# A helical minibinder against 5-carboxymethyl-2-hydroxymuconate isomerase

A glutamate stands out at one edge of this site, a charged group beside a stretch of leucine, valine and proline. It belongs to the target, 5-carboxymethyl-2-hydroxymuconate isomerase from Actinomycetes, here paired with a 93-residue minibinder. Every structure and every gain, loss or tie described is computed rather than measured.

Target sequence: MPQITVEYSAELNEAFDRRAFALALHQTLSPLVSSDVAAFKTRFRQIEESVIGDGSPAAMIHVRVGLLSGRPVALKQEVGRVSIGLVREHLKPVEGLPTQLTLEVHDLDREQYQKIVV

Starting binder: SEEREEKIRKAKKIIKVLDELIEKVEKIEDEEEVKKLFREFKEKYKEDVLFILKGKNNRSVMDVDPDKLSKLRTTLRLGVIRVILVMRLAELQ

This is the structural model for those sequences.
């Protein structure tokens, strides 16, 4: 049950095609992590203010991919490579605004995870 | 079993094909040429990949229309297929 959280700088609001990114991500990762597309949940949180490095103008996108525990490291590494590549594809460059793209993959506790569809 | 051994042999071959193909497509700028190479790979190896993945729920990895993918997404899909086969090979051995 992949749980995906994306934080992005407000300056990227028009440059970052979030819906297209999420749909592409779900479709591409589904066979890799053996989860139906319907199980993927991606949420976006706009960052109002950030300070990056030395404080020069910059933007960021950070992705957290939560997967149920027990998966091989090689699989999680590939999830990361795919996901960061798709972020890049769905981000239009913003002149004068260097943008850092980062991502991490973490485990969701398989024994405590709950899901109900109503 | 003879089926298991055939799956192992085919997986090893296709992983090597993918290694070479991925290296090649990373050097190609022309999106249409990358898509063409993926179509050729899919046409030649789809049935073997499906055979190797028989009974697994990740067989849908081959259900992609290369004409609807960007160069980047095509390249990423090749990598996904490779990793799925590597993991399957480890299970079979």

The glutamate is Glu89, and the binder meets it with Ser70, Leu72 and Arg73. From there the binder's fourth helix runs across target Leu86, Val82, Leu32 and Glu78 to Leu75, while its third helix touches target Pro31 and Ser34. Each design is made from the running best, and only improvements carry forward.

## The two ends of the fourth helix

The binder is first altered by Arg73 to Leu, and its predicted grip loosens. Leucine still lies against target Leu86 and Glu89 but no longer reaches Ala24. The arginine's length, and its positive charge beside the glutamate, may both matter.

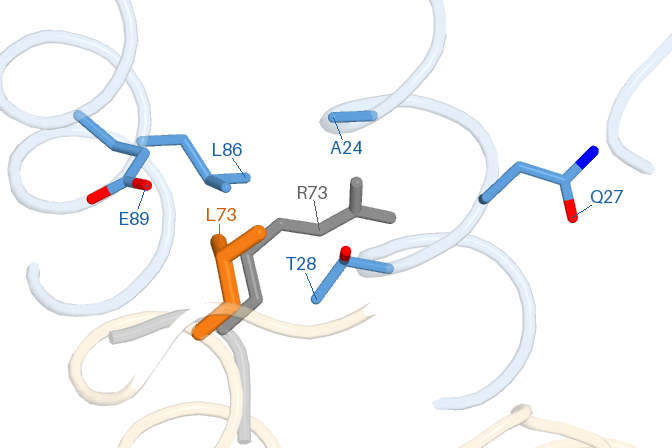
Binder Arg73 to Leu, with the old side chain gray, the new one orange, and target residues including Ala24, Leu86 and Glu89 blue. These views use one predicted model apiece and draw its polar contacts as dashes; the text counts only contacts that most of the models share.

At the helix's other end, Met87 to Leu brings a predicted gain in complex formation. Leucine keeps the contact with target Leu75 and adds Pro72, so its branched tip seems to suit this nonpolar corner. This becomes the running best.

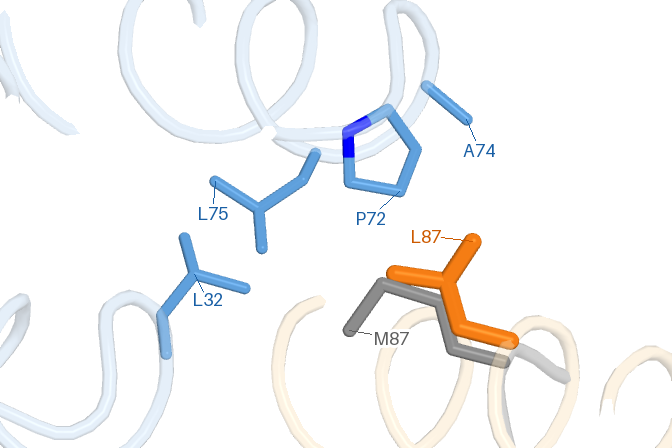
Binder Met87 to Leu beside target Pro72 and Leu75.

Carrying Ser70 to His, the binder is predicted to be far weaker than the running best. Serine hydrogen-bonds to target Glu89 from the loop before the fourth helix; with histidine, the binder cannot be placed reliably. Perhaps the ring is too bulky to stand in for a hydroxyl.

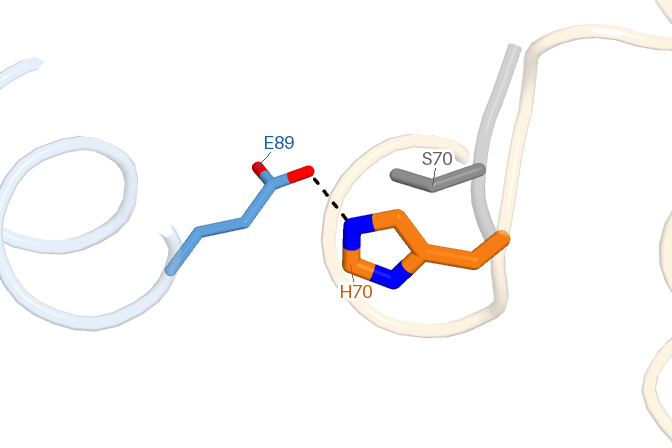
Binder Ser70 to His beside target Glu89.

Computationally, Arg73 to Leu with Arg77 to Val binds very unfavorably, with no dependable placement. In the running best, Arg73 makes a salt bridge to target Glu89 and a hydrogen bond to His90, neither possible for a leucine side chain. Arg77 only grazes target Gln27, Thr28 and Pro31, so its contacts say little about its share of the loss.

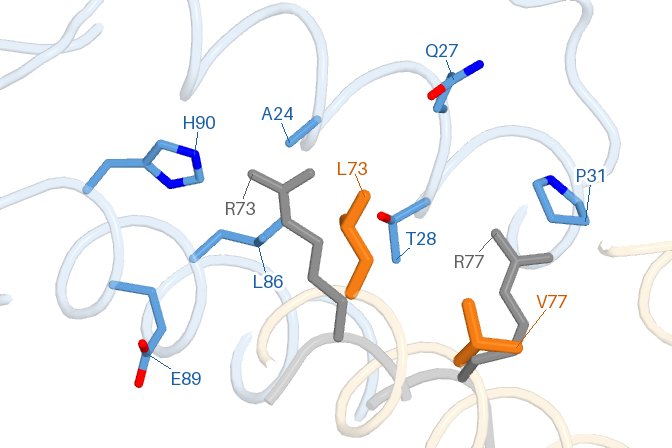
Binder Arg73 to Leu and Arg77 to Val near target Thr28, Glu89 and His90.

With Arg73 to Asn, the modelled interface is likely worse. Asparagine touches target Leu86, and binder Leu76 picks up Gly85, but the links to Glu89 and His90 disappear. Polarity alone apparently cannot replace a long, charged side chain.

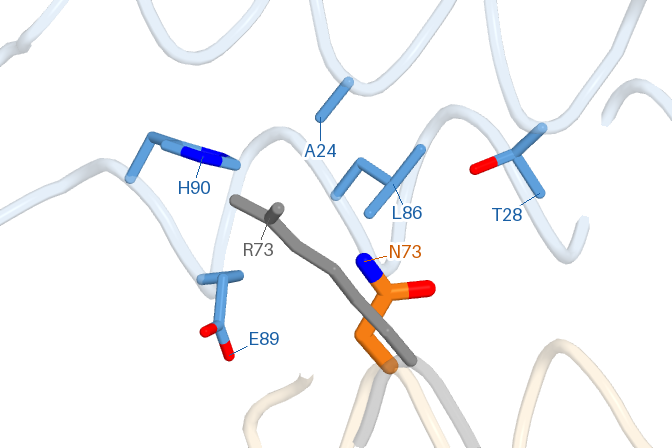
Binder Arg73 to Asn near target Leu86, Glu89 and His90.

## Around target Leu32 and Glu78

The next design combines Val61 to Ile in the third helix with Gly79 to Asp, Val83 to Arg and Ile84 to Leu in the fourth. Its predicted grip loosens sharply, and no trustworthy complex emerges. Val61 and Ile84 normally cover target Pro31, and Val83 rests on Glu78. An aspartate near Glu78 could be repelled, but no single replacement can be blamed.

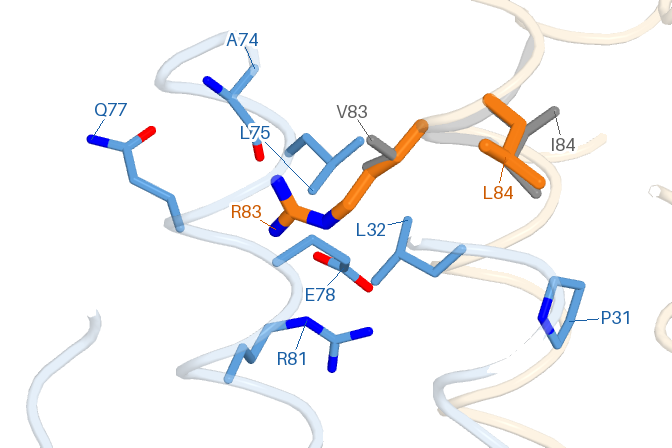
Binder Val83 to Arg and Ile84 to Leu, laid onto the earlier pose near target Pro31, Leu32 and Glu78.

Along the fourth helix, Leu72 to Ile, Val80 to Ile, Val83 to Ala and Leu87 to Phe bring a large predicted loss. The original residues touch target Glu89, Leu32, Glu78 and Leu75, respectively, whereas the variant finds no convincing seat. All four stay hydrophobic, which suggests that shape matters.

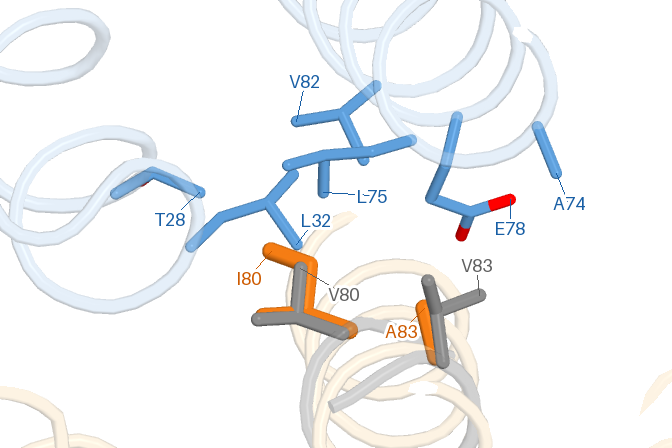
Binder Val80 to Ile and Val83 to Ala near target Leu32, Glu78 and Val82.

Carrying Arg77 to Asn and Val83 to Thr, the binder is predicted to be stronger, and both are kept. Threonine, about the size of valine, stays against target Glu78, hydrogen-bonds to it and also touches Leu32. Asn77 merely brushes target Thr28, while binder Arg73 and Leu76 gain contacts with Leu86 and Gly85, respectively. The new hydroxyl is a plausible cause, though it is not tested alone.

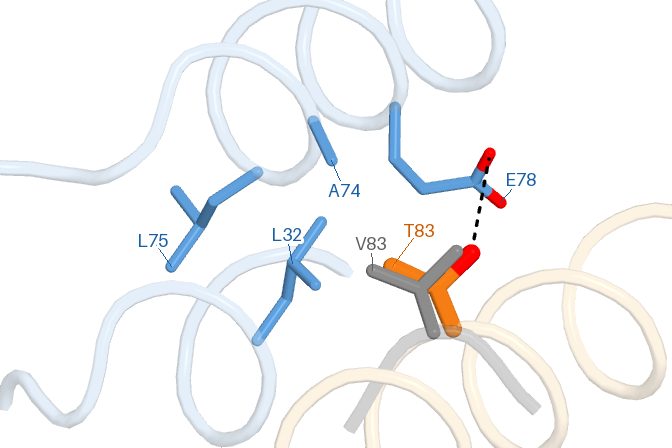
Binder Val83 to Thr beside target Leu32 and Glu78.

Computationally, the design with Val61 to Leu, Leu76 to Phe, Gly79 to Ile and Val80 to Leu binds far less favorably. Its position on the target is uncertain. Leu76 ordinarily lies on target Gly85 and Leu86, and Val80 on Leu32; since every replacement adds bulk, crowding is a reasonable guess.

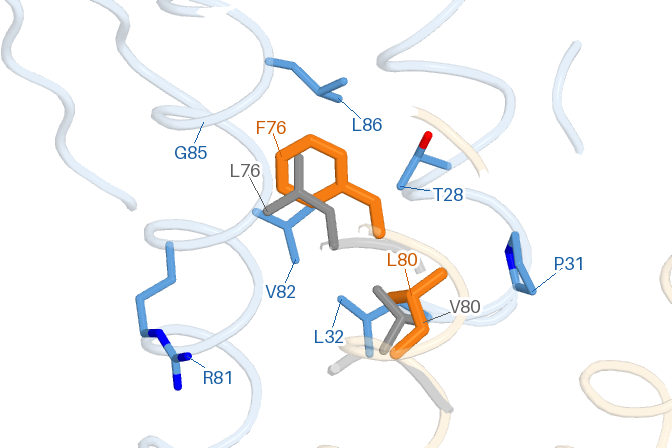
Binder Leu76 to Phe and Val80 to Leu near target Leu32, Val82 and Leu86.

With Ser60 to Trp in the third helix, the modelled interface is likely on a par with the running best. Serine scarcely reaches target Pro31, whereas tryptophan covers Ser30, Pro31 and Ser34 and hydrogen-bonds to Ser30. However, binder Asn57 loses its hydrogen bond to Ser34, and Arg73 its packing against Glu89. These changes may cancel, and Ser60 stays.

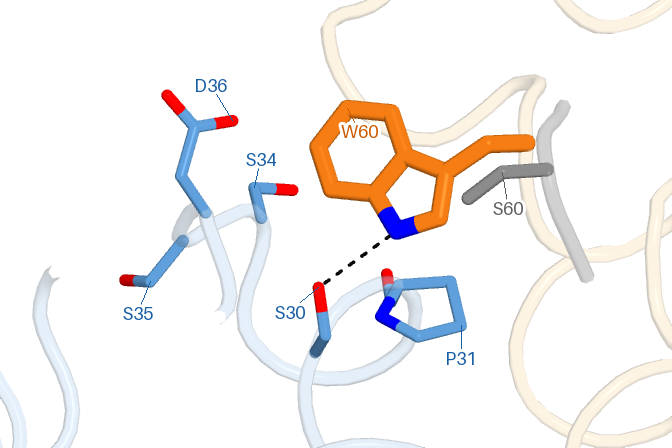
Binder Ser60 to Trp beside target Ser30, Pro31 and Ser34.

The binder is next altered by Gly79 to Asn and Thr83 to Arg, and its predicted grip loosens. Position 79 remains marginal. Arg83 forms a salt bridge with target Glu78 but approaches the like charge of target Arg81, and the hydrogen bonds to Glu78 from binder Thr83 and Val80 are gone. The new ion pair seemingly does not cover those costs.

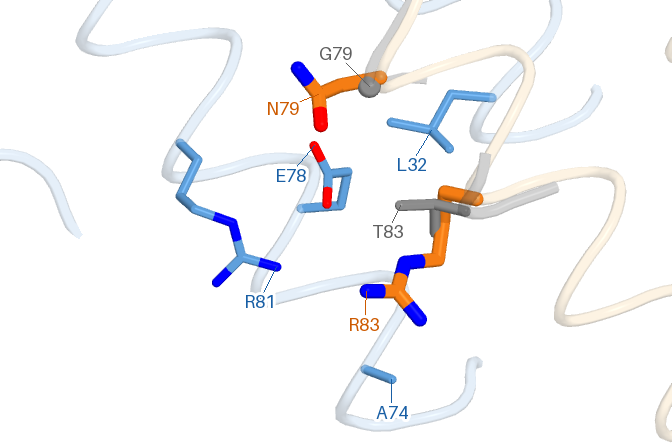
Binder Thr83 to Arg and Gly79 to Asn near target Glu78 and Arg81.

Together, Ser70 to Arg, Arg73 to Val, Val80 to Trp and Leu87 to Ile cause a large predicted loss in complex formation. No reliable arrangement remains to inspect. Two partners of target Glu89 change, and a large ring replaces the valine against Leu32; either could be disruptive.

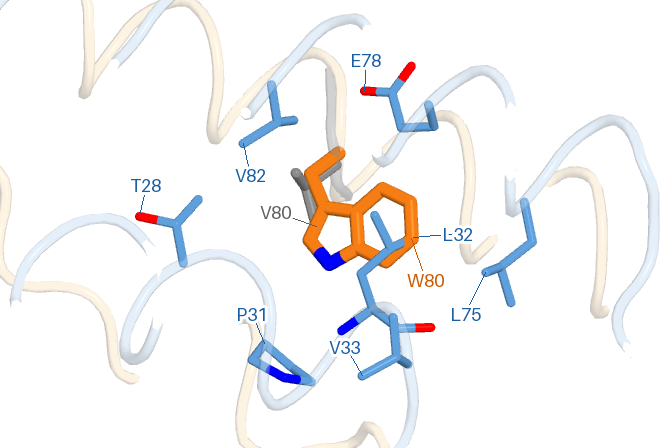
Binder Val80 to Trp, laid onto the earlier pose near target Leu32, Glu78 and Val82.

## The Ser34 loop and the neighboring target helices

Carrying Gly55 to Asn in a loop, Asn58 to Gln in the third helix, and Thr75 to Asn and Leu76 to Ile in the fourth, the binder is predicted to be stronger. Position 75, previously without a steady partner, now hydrogen-bonds to target Arg81. Ile76 adds a backbone hydrogen bond with Arg81 and packing against Val82. Asn55 and Gln58 only skim target Ser34, position 58 eases off Pro31, and binder Asn57 and Thr83 lose their hydrogen bonds. The gains around Arg81 may outweigh these losses, and all four replacements carry forward.

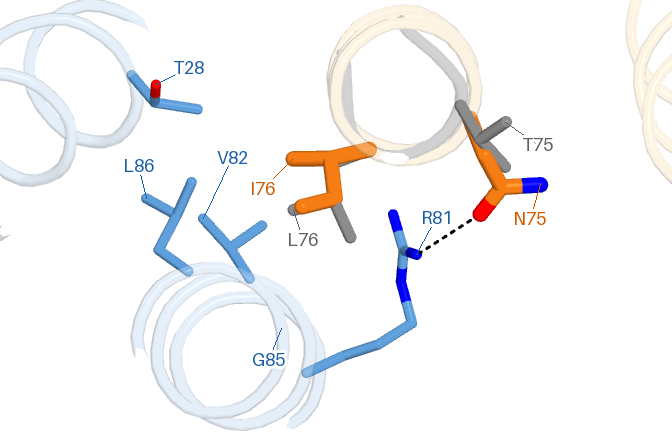
Binder Leu76 to Ile and Thr75 to Asn near target Arg81, Val82 and Leu86.

Computationally, Asn77 to Tyr binds comparably to the running best and is not kept. Tyrosine turns a glancing contact with target Thr28 into packing and a hydrogen bond, and binder Asn57, Gln58 and Arg73 also gain contacts. The contacts do not explain the tie.

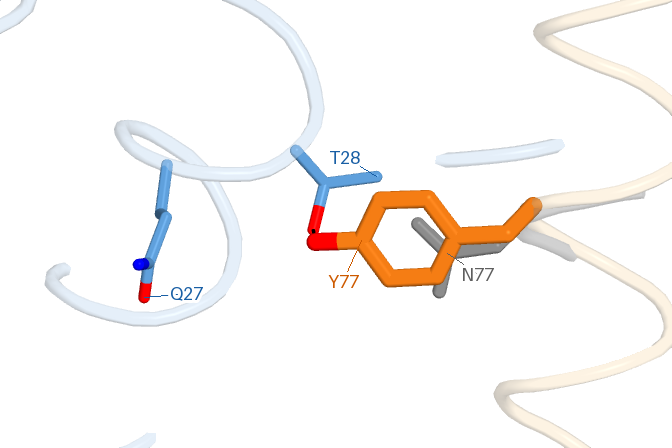
Binder Asn77 to Tyr beside target Gln27 and Thr28.

With Asp19 to Glu, Asn57 to Ile, Leu72 to Phe and Leu87 to Val, the modelled interface is likely better, and all four are kept. Ile57 gives up a hydrogen bond to the target's Ser34 backbone but lies across Ser34 and Ser35, while binder Gln58 now bonds to Ser34. Phe72 keeps target Glu89 and adds Gly85, whose lack of a side chain may leave room for the ring; binder Ile76 loses Gly85 and its bond with Arg81. Val87 retains target Pro72 and Leu75, and Glu19, in the first helix, has no steady contact. The credit belongs to the set.

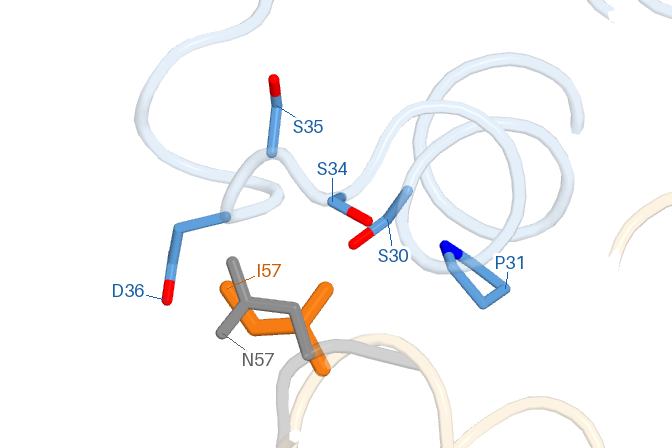
Binder Asn57 to Ile beside target Ser34, Ser35 and Asp36.

The binder is then altered by Thr83 to His, and its predicted grip loosens greatly. Histidine adds contacts with target Ala74 and Leu75, but binder Arg73 loses its salt bridge to Glu89, Val80 its backbone hydrogen bond with Glu78, and Val87 its contact with Pro72. The ring may lever the helix out of position.

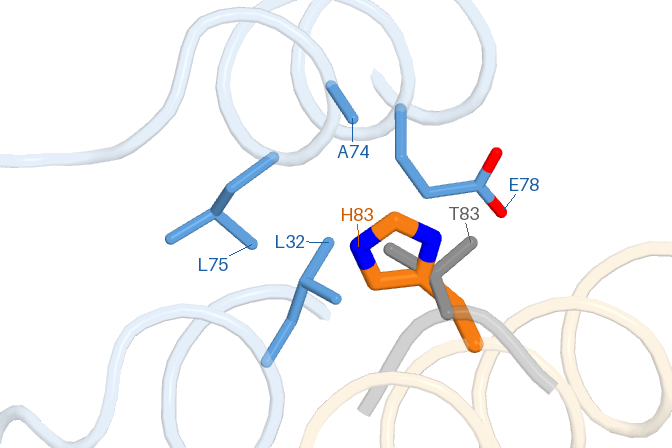
Binder Thr83 to His among target Leu32, Ala74, Leu75 and Glu78.

## The whole interface

The best design overall is the one that adds Glu19, Ile57, Phe72 and Val87. It is predicted to bind far better than the start, with a confidently modelled interface.

Final binder: SEEREEKIRKAKKIIKVLEELIEKVEKIEDEEEVKKLFREFKEKYKEDVLFILKNKIQRSVMDVDPDKLSKFRTNINLGVIRTILVVRLAELQ

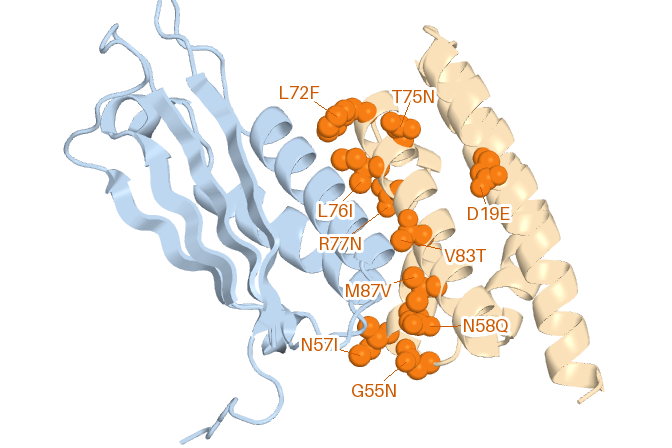
The final complex, target pale blue and binder pale orange, with side chains that differ from the start as orange spheres.

The predictions favor a ridge of modestly sized hydrophobic side chains: binder Ile76 on target Val82 and Leu86, Val61, Val80 and Ile84 over the Pro31 and Leu32 patch, and leucine or valine at 87 against Pro72 and Leu75. Around target Glu89 they favor a small hydrogen-bond donor, Ser70, and a long cation, Arg73. Binder position 83 does best with a compact residue such as threonine, which leaves the backbone hydrogen bond between Val80 and target Glu78 intact. At the margins, binder Ile57, Gln58, Phe72 and Asn75 are supported only as parts of combinations.

The same predictions argue against histidine at 70, shorter neutral residues at 73, large side chains at 83, and enlarging several central residues at once. Extra contacts alone, as Trp60 and Tyr77 show, do not assure stronger predicted binding.